# Designing a minibinder against a bacterial rubrerythrin-like protein

The surface that this binder covered was mostly helical, with small alanines, serines and threonines running between longer charged side chains and an exposed phenylalanine. It belonged to a bacterial rubrerythrin diiron-binding domain-containing protein, and the binder was a 93-residue miniprotein. Structures and binding outcomes alike were computed, and none was measured.

Target sequence: MDGKEVLYMLAEHEKVIGDFYRALSRCFPDRRQFWERIADEEYVHRDAVLSLLEPLENGAIRFTGRFNKTAITTSLNFVKARTAAAEAGTIQQAEAFATAASIEASLLERMGFDAFAGDADELQRVKDKLLRETRLHHTMIVTEKDRANMK

Starting binder: SDEIKVDVEFDPDTKKLKVYIIDEDGNKGLLFVINNDDAINIIYAIAKGSFSEEEVKFLKQIAKEAKEVLKKQENPEFYNELIINLELIEAYD

Predicted starting complex, target first:
């Protein structure tokens, strides 16, 4: 597996997570803007990951060999199945919040950016952006879940 | 599936289970982070039919391994609610 394939897989993972949140925005119209915002920011994360293709191709960053394809593909398939459940109307709001919180917590703990190394400022900026915004998404989802449970 | 190797770790400070996949090269990759609320919502989602048969089987495997990790903790009684919920997942018909 080469570094370009790894970047594409990591970007696709972000995109698929965005698709899940987009499906939730359609399922739960009283929270449409909440889920749409988070979905849009995952698509920005996809694009941020893809922005690393150029420094990878020009040698400013490199693939370290540290990447678990099975973990990413299993997560990707799980999120797609949750999207299908949302589109079918078989996902409850409490389940949607719990799924989203688990996705964001798992992104926070994921070692995917150990896959690339280098001195390029672009790599550090993408790592920092993804970490900061994923932490924010997790907080937003947990807070909104708690508010929903108080009703 | 039956072919997926998992490794479950527990962090008593955050009360989170970390579920890793072990690939054929022996590399660990994080799959899920699960707390007690997640376990409760998994039970609910299974009861509502939100998971496929294959997903339920995999969740049962995770629950069994997670329960055994928690029972080996120094003070497992602190995690009784989580253990009970994992047992409910494992035993779900």
């Amino acid at each position: 597996m080469d570094g370009k394939e790894v970047l594409y897989m990591l970007a696709e993972h972000e995109k698929v997570i965005g698709d899940f949140y987009r499906a939730l925005s359609r399922c739960f119209p009283d929270r449409r803007q909440f889920w749409e915002r988070i979905a849009d920011e995952e698509y920005v994360h996809r694009d941020a990951v893809l922005s690393l293709l150029e420094p990878l191709e020009n040698g400013a960053i490199r693939f370290t060999g540290r990447f678990n394809k099975t973990a990413i593909t299993t997560s990707l398939n799980f999120v797609k199945a949750r999207t299908a459940a949302a589109e079918a109307g078989t996902i409850q709001q409490a389940e949607a919040f719990a799924t989203a919180a688990s996705i964001e917590a798992s992104l926070l703990e994921r070692m995917g950016f150990d896959a690339f190394a280098g001195d390029a400022d672009e790599l550090q900026r993408v790592k920092d952006k993804l970490l900061r915004e994923t932490r924010l998404h997790h907080t937003m989802i947990v807070t909104e879940k708690d508010r929903a449970n108080m009703k | 599936s039956d072919e997926i190797k998992v490794d479950v770790e527990f962090d008593p400070d955050t009360k989170k289970l970390k579920v890793y996949i072990i690939d054929e090269d022996g590399n660990k990759g994080l799959l899920f982070v699960i707390n007690n609320d997640d376990a409760i919502n998994i039970i609910y989602a299974i009861a509502k039919g939100s998971f496929s048969e294959e997903e339920v089987k995999f969740l049962k495997q995770i629950a069994k391994e997670a329960k055994e990790v928690l029972k080996k903790q120094e003070n497992p009684e602190f995690y009784n609610e989580l253990i009970i919920n994992l047992e409910l997942i494992e035993a779900y018909d």

In the starting model, the binder's second and third strands lay along target N68 to F78 and target S102 to R110. Its first helix reached target Q92, E95, A98 and K145, while the following loop and second helix met target R82. Each mutant was built on, and compared with, the working design, meaning the best one up to that point.

1. With K15G, predicted engagement of the target was essentially unchanged. Position 15, in the binder's second strand, made no lasting contact with the target as either lysine or glycine. Removing the side chain apparently cost the interface little, and the starting sequence remained the working design.

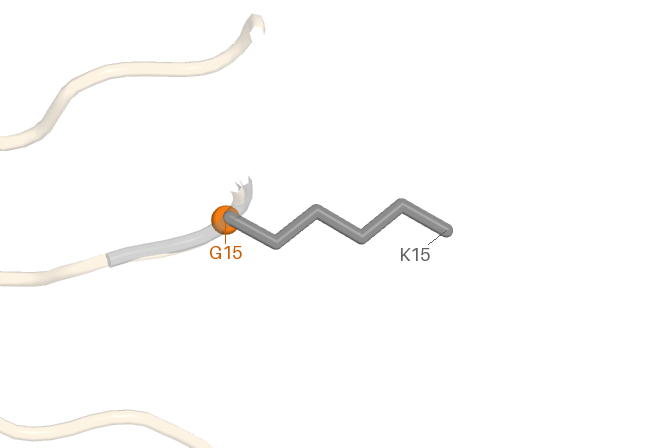
The binder's K15G site, with no target residue near enough to draw; close-ups show the old side chain in gray, the new one in orange and target residues in blue. Only one of the repeated predictions is pictured each time, with dashes for its possible hydrogen bonds; a bond that most other predictions lack is treated as absent in the text.

2. I21F+L30V was predicted to bind far more weakly than the working design. Binder I21, in the second strand, had rested against target T70, A71 and T74, with a backbone hydrogen bond to target N68. Binder L30, in the third strand, had lain against target S106 and E109, with a backbone bond to target R110. The mutant could not be placed reliably, so its contacts were unknown. Phenylalanine may have been too bulky or valine too short, but the pair could not be separated, and both were dropped.

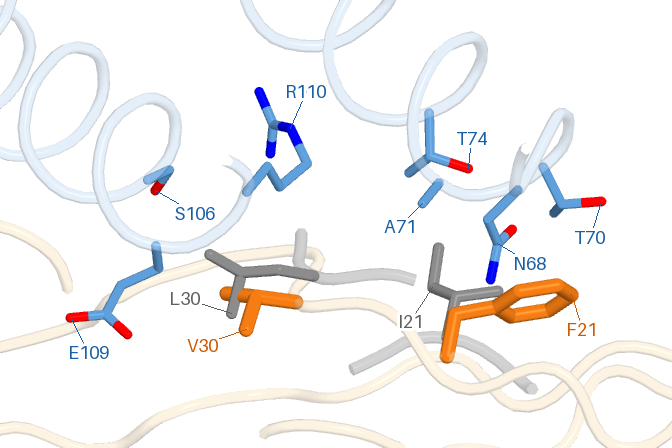
I21F+L30V in the binder, with target N68, T70, A71, T74, S106, E109 and R110.

3. Once L31S was introduced, the binder was predicted to hold the target far more loosely. Its third-strand leucine had nestled against target T74 and S75, and with serine no trustworthy binding arrangement emerged. A small polar side chain probably could not replace the nonpolar bulk covering that stretch of helix. Leucine stayed.

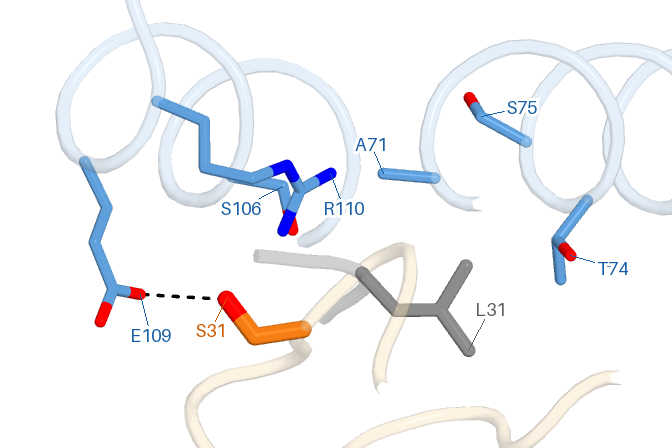
Binder mutation L31S beside target A71, T74, S75, S106, E109 and R110.

4. E55K likely made the binder a much looser one. E55, in the binder's second helix, had formed a salt bridge with target R82, and the mutant's position on the target was too uncertain to read. Lysine would have set one positive charge against another, a plausible reason for the loss. The glutamate was retained.

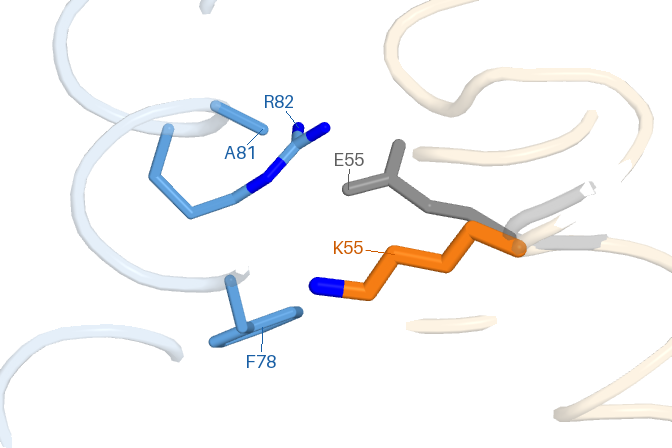
E55K laid onto the earlier design's pose, with target F78, A81 and R82.

5. In I46V+F51H, predicted recognition of the target was better. Position 46, in the binder's first helix, stayed clear of the target. In the binder's loop, F51 had leaned on target F78 and R82; histidine gave up F78, kept R82 and added a hydrogen bond to target E95. A ring that can also donate a hydrogen bond seemed well suited to that charged neighborhood, though neither mutation was tested alone. Elsewhere, binder D38 gained contact with target A98 and a salt bridge to target K145, and binder N41 met target A94. Binder I21 and D23 lost contacts with target N68, as did binder L30 with target S106. This became the working design.

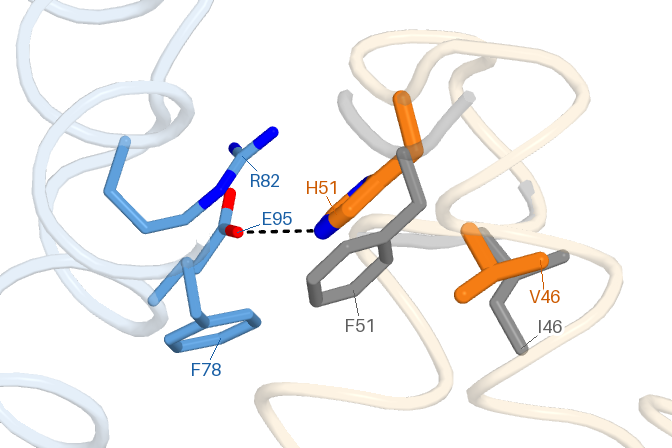
Binder mutations I46V+F51H, with target F78, R82 and E95.

6. Introducing L30R was predicted to weaken binding greatly. Arginine still touched target E109 but formed no salt bridge with it. The backbone hydrogen bonds from binder positions 30 and 31 to target R110 disappeared, although binder I21 regained its bond to target N68. A long cation so near target R110 may have pushed the third strand out of place, and the mutation was discarded.

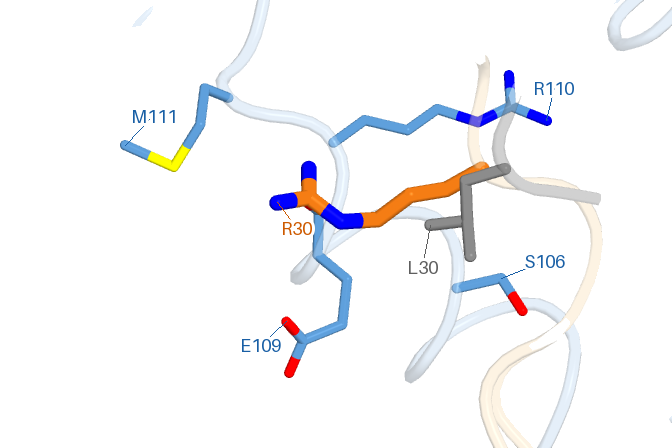
L30R in the binder, near target S106, E109, R110 and M111.

7. With I34L+H51F, modelled engagement of the target waned. Binder position 34, in the third strand, only grazed target S102 with either side chain. Restoring phenylalanine at 51 recovered target F78 and the strand contacts lost in mutant 5, but gave up the hydrogen bond to target E95 and binder D38's contacts with target A98 and K145. That reversal supported a preference for histidine, although I34L could have contributed. Neither mutation was kept.

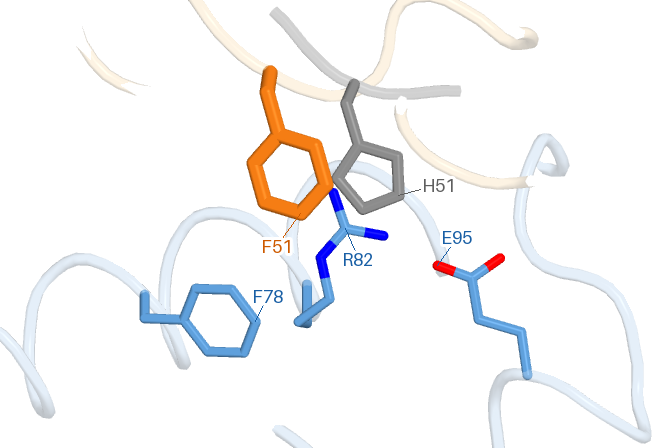
Binder mutation H51F, with target F78, R82 and E95.

8. Against the working design, I21A+I42L came out weaker in the prediction. Alanine at binder position 21 kept target A71 but no longer reached target T70. In the binder's first helix, leucine at 42 kept target A98 and added target T99. Thinner coverage at 21 was one possible explanation, but an awkwardly shaped leucine was another. Both isoleucines stayed for the next mutant.

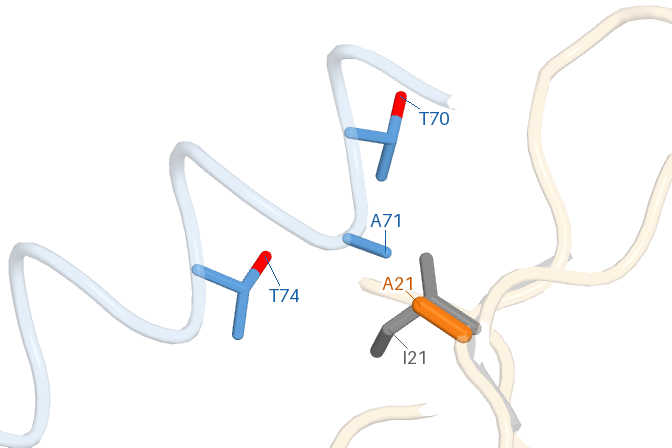
I21A in the binder, facing target T70, A71 and T74.

9. With V33H in place, the binder was expected to grip the target much more loosely. The third-strand valine had fitted against target A105, S106 and E109 while its backbone hydrogen-bonded to target S102 and S106. Histidine preserved only the bond to S102. Binder L31 also lost target R110, and binder D38 lost target A98 and K145, while the strand contacts lost in mutant 5 returned. The larger, polar ring probably kept the strand from sitting close to the helix, and valine was retained.

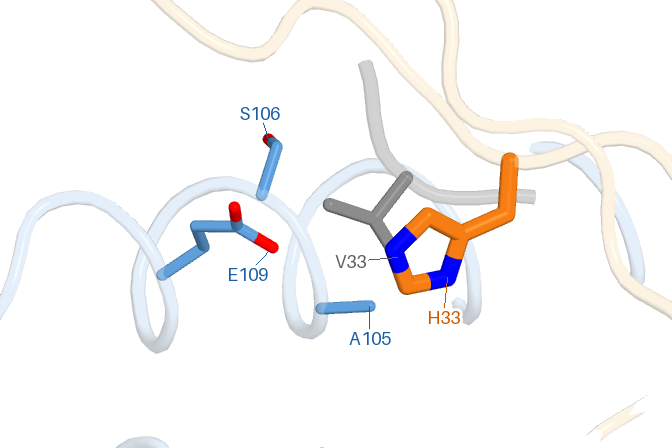
Binder mutation V33H against target A105, S106 and E109.

10. N41D likely made the binder a tighter one. This first-helix position kept its contact with target A94 and gained a salt bridge to target K145, which was already paired with binder D38. Binder I34 also settled against target S102. Aspartate is almost the same size as asparagine, so the added negative charge near the lysine was the likeliest cause. N41D joined the working design.

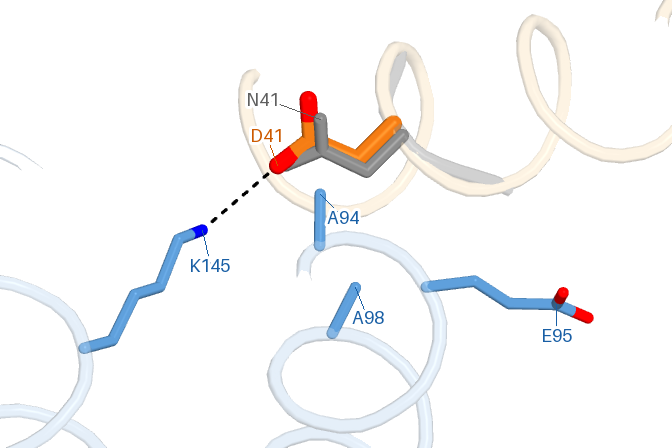
N41D in the binder, with target A94, E95, A98 and K145.

11. In I21V+E90I, computed recognition of the target improved. Valine at binder position 21 covered target T70 and A71 just as isoleucine had, while position 90, in the binder's third helix, had no steady contact before or after. The contacts did not explain the gain, and neither mutation could be credited alone. Both were carried forward.

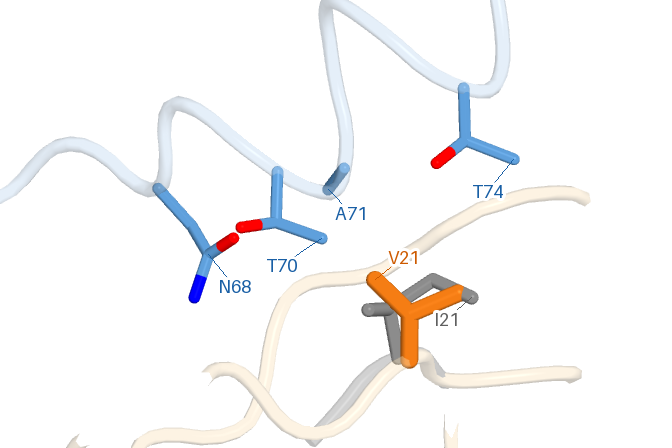
Binder mutation I21V, with target N68, T70, A71 and T74.

12. Introducing L59F was predicted to leave binding about the same. The leucine in the binder's second helix had not engaged the target, whereas phenylalanine reached target F78. Aromatic rings often pair favorably, but this new contact brought no clear benefit, and the working design kept leucine.

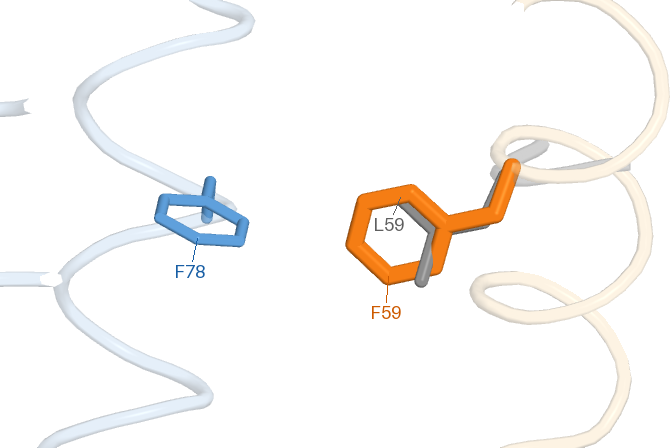
L59F in the binder, next to target F78.

13. With V56I, predicted engagement of the target held steady. Neither side chain at this position in the binder's second helix made a lasting target contact, so the extra carbon presumably had little to act on. It was not adopted.

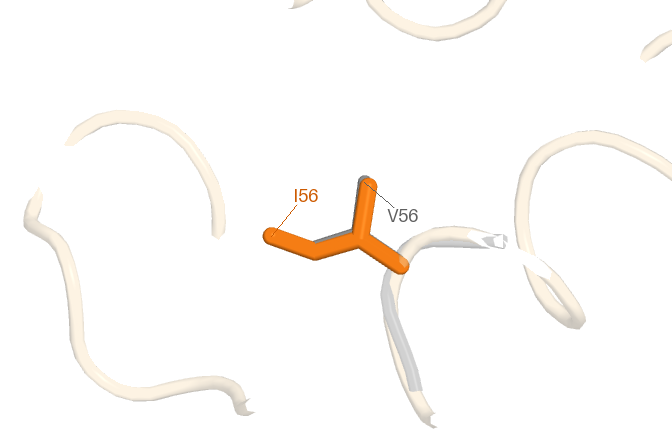
Binder mutation V56I, with no target residue close enough to draw.

14. E3D+F58L and the working design were roughly equivalent in predicted binding. Binder position 3, in a loop, stayed off the target. In the second helix, binder F58 had pressed against target T74, which leucine only brushed. Meanwhile binder I4 picked up target T74 and binder E55 met target A81, perhaps making up the difference. The working design did not change.

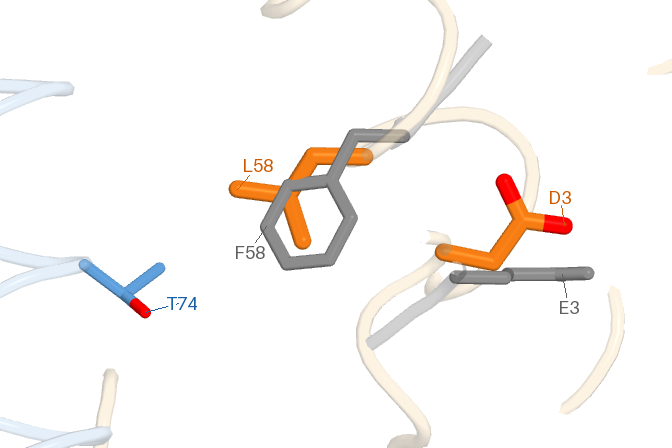
Binder mutations E3D+F58L, with target T74.

15. Once K18F+D38N was introduced, the modelled binder held the target far more loosely. Phenylalanine at binder position 18, in the second strand, still touched target E109 but could not keep lysine's salt bridge. Asparagine at binder position 38 lost the bridge to target K145 and only skimmed target A98 and S102. Binder I34 and I42 lost their contacts too, while binder I4 gained target T74 and binder D41 gained target A98. The lost charge pairs probably mattered, though their shares were unknown. Both mutations were dropped.

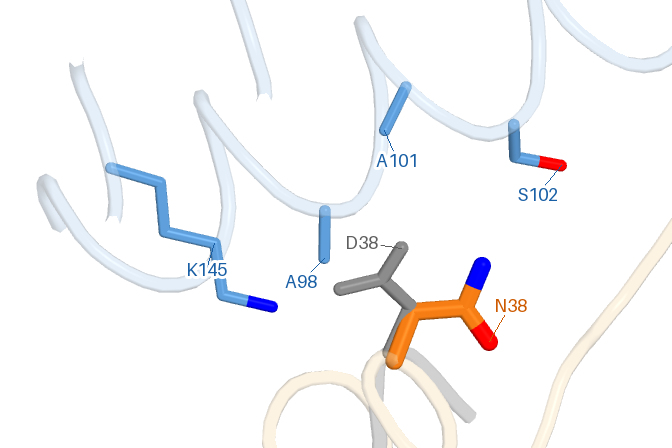
D38N in the binder, with target A98, A101, S102 and K145.

16. N27E+E53K likely made the binder neither tighter nor looser. Binder position 27, in the third strand, bonded to target N68 through its backbone, which glutamate could do as well as asparagine. Binder position 53, in the second helix, had no lasting target contact with either charge. The pair was not carried forward.

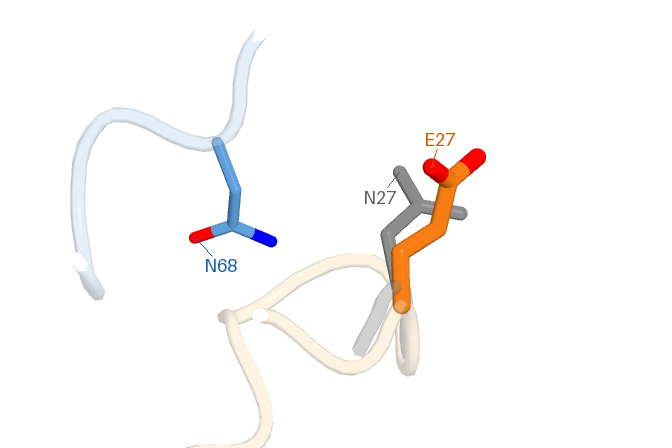
Binder mutation N27E beside target N68.

17. In I42V+K48I, predicted recognition of the target was much poorer. The shorter valine at binder position 42 no longer reached target A98, and binder I34 lost target S102. Binder position 48, also in the first helix, only glanced off target Q92 as lysine or isoleucine. A gap left at 42 was a reasonable explanation, though losing the lysine might also have hurt. Neither mutation was kept.

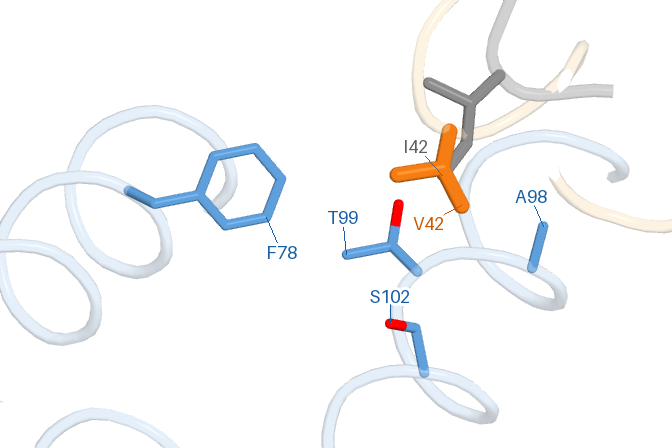
I42V in the binder, with target F78, A98, T99 and S102.

The best design overall was mutant 11, carrying I21V+N41D+I46V+F51H+E90I. It was predicted to bind far better than the starting design, with a confidently modelled interface.

Final binder: SDEIKVDVEFDPDTKKLKVYVIDEDGNKGLLFVINNDDAIDIIYAVAKGSHSEEEVKFLKQIAKEAKEVLKKQENPEFYNELIINLELIIAYD

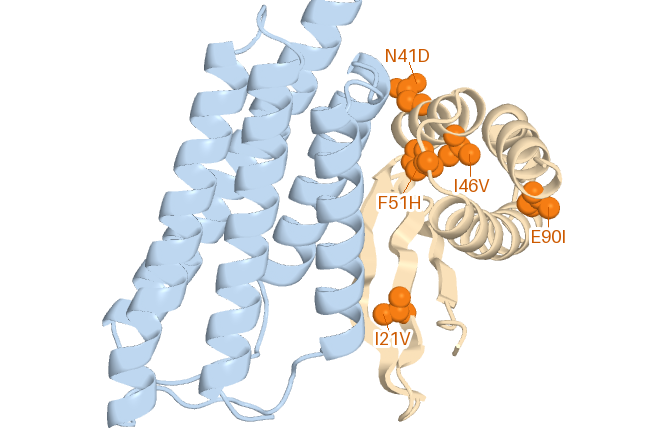
The final complex, with the target in pale blue, the binder in pale orange and the side chains that differ from the start as orange spheres.

For this target, the predictions favored a close-fitting, nonpolar third strand: binder L30 by target E109, L31 over target T74 and S75, and V33 against target A105 and S106, with backbone bonds to target S102, S106 and R110. Arginine at 30, serine at 31 and histidine at 33 were each changes to avoid. On evidence from paired mutations only, the predictions also favored a medium-sized branched side chain at binder position 21, over target T70 and A71, and isoleucine at 42, against target A98.

Around that core, the predictions favored complementary charges: binder D41 toward target K145 and binder E55 toward target R82, where a positive charge was costly. Paired mutations suggested keeping binder D38 toward target K145, K18 toward target E109, and H51 between target R82 and E95. Extra aromatic contact with target F78 offered no clear predicted advantage.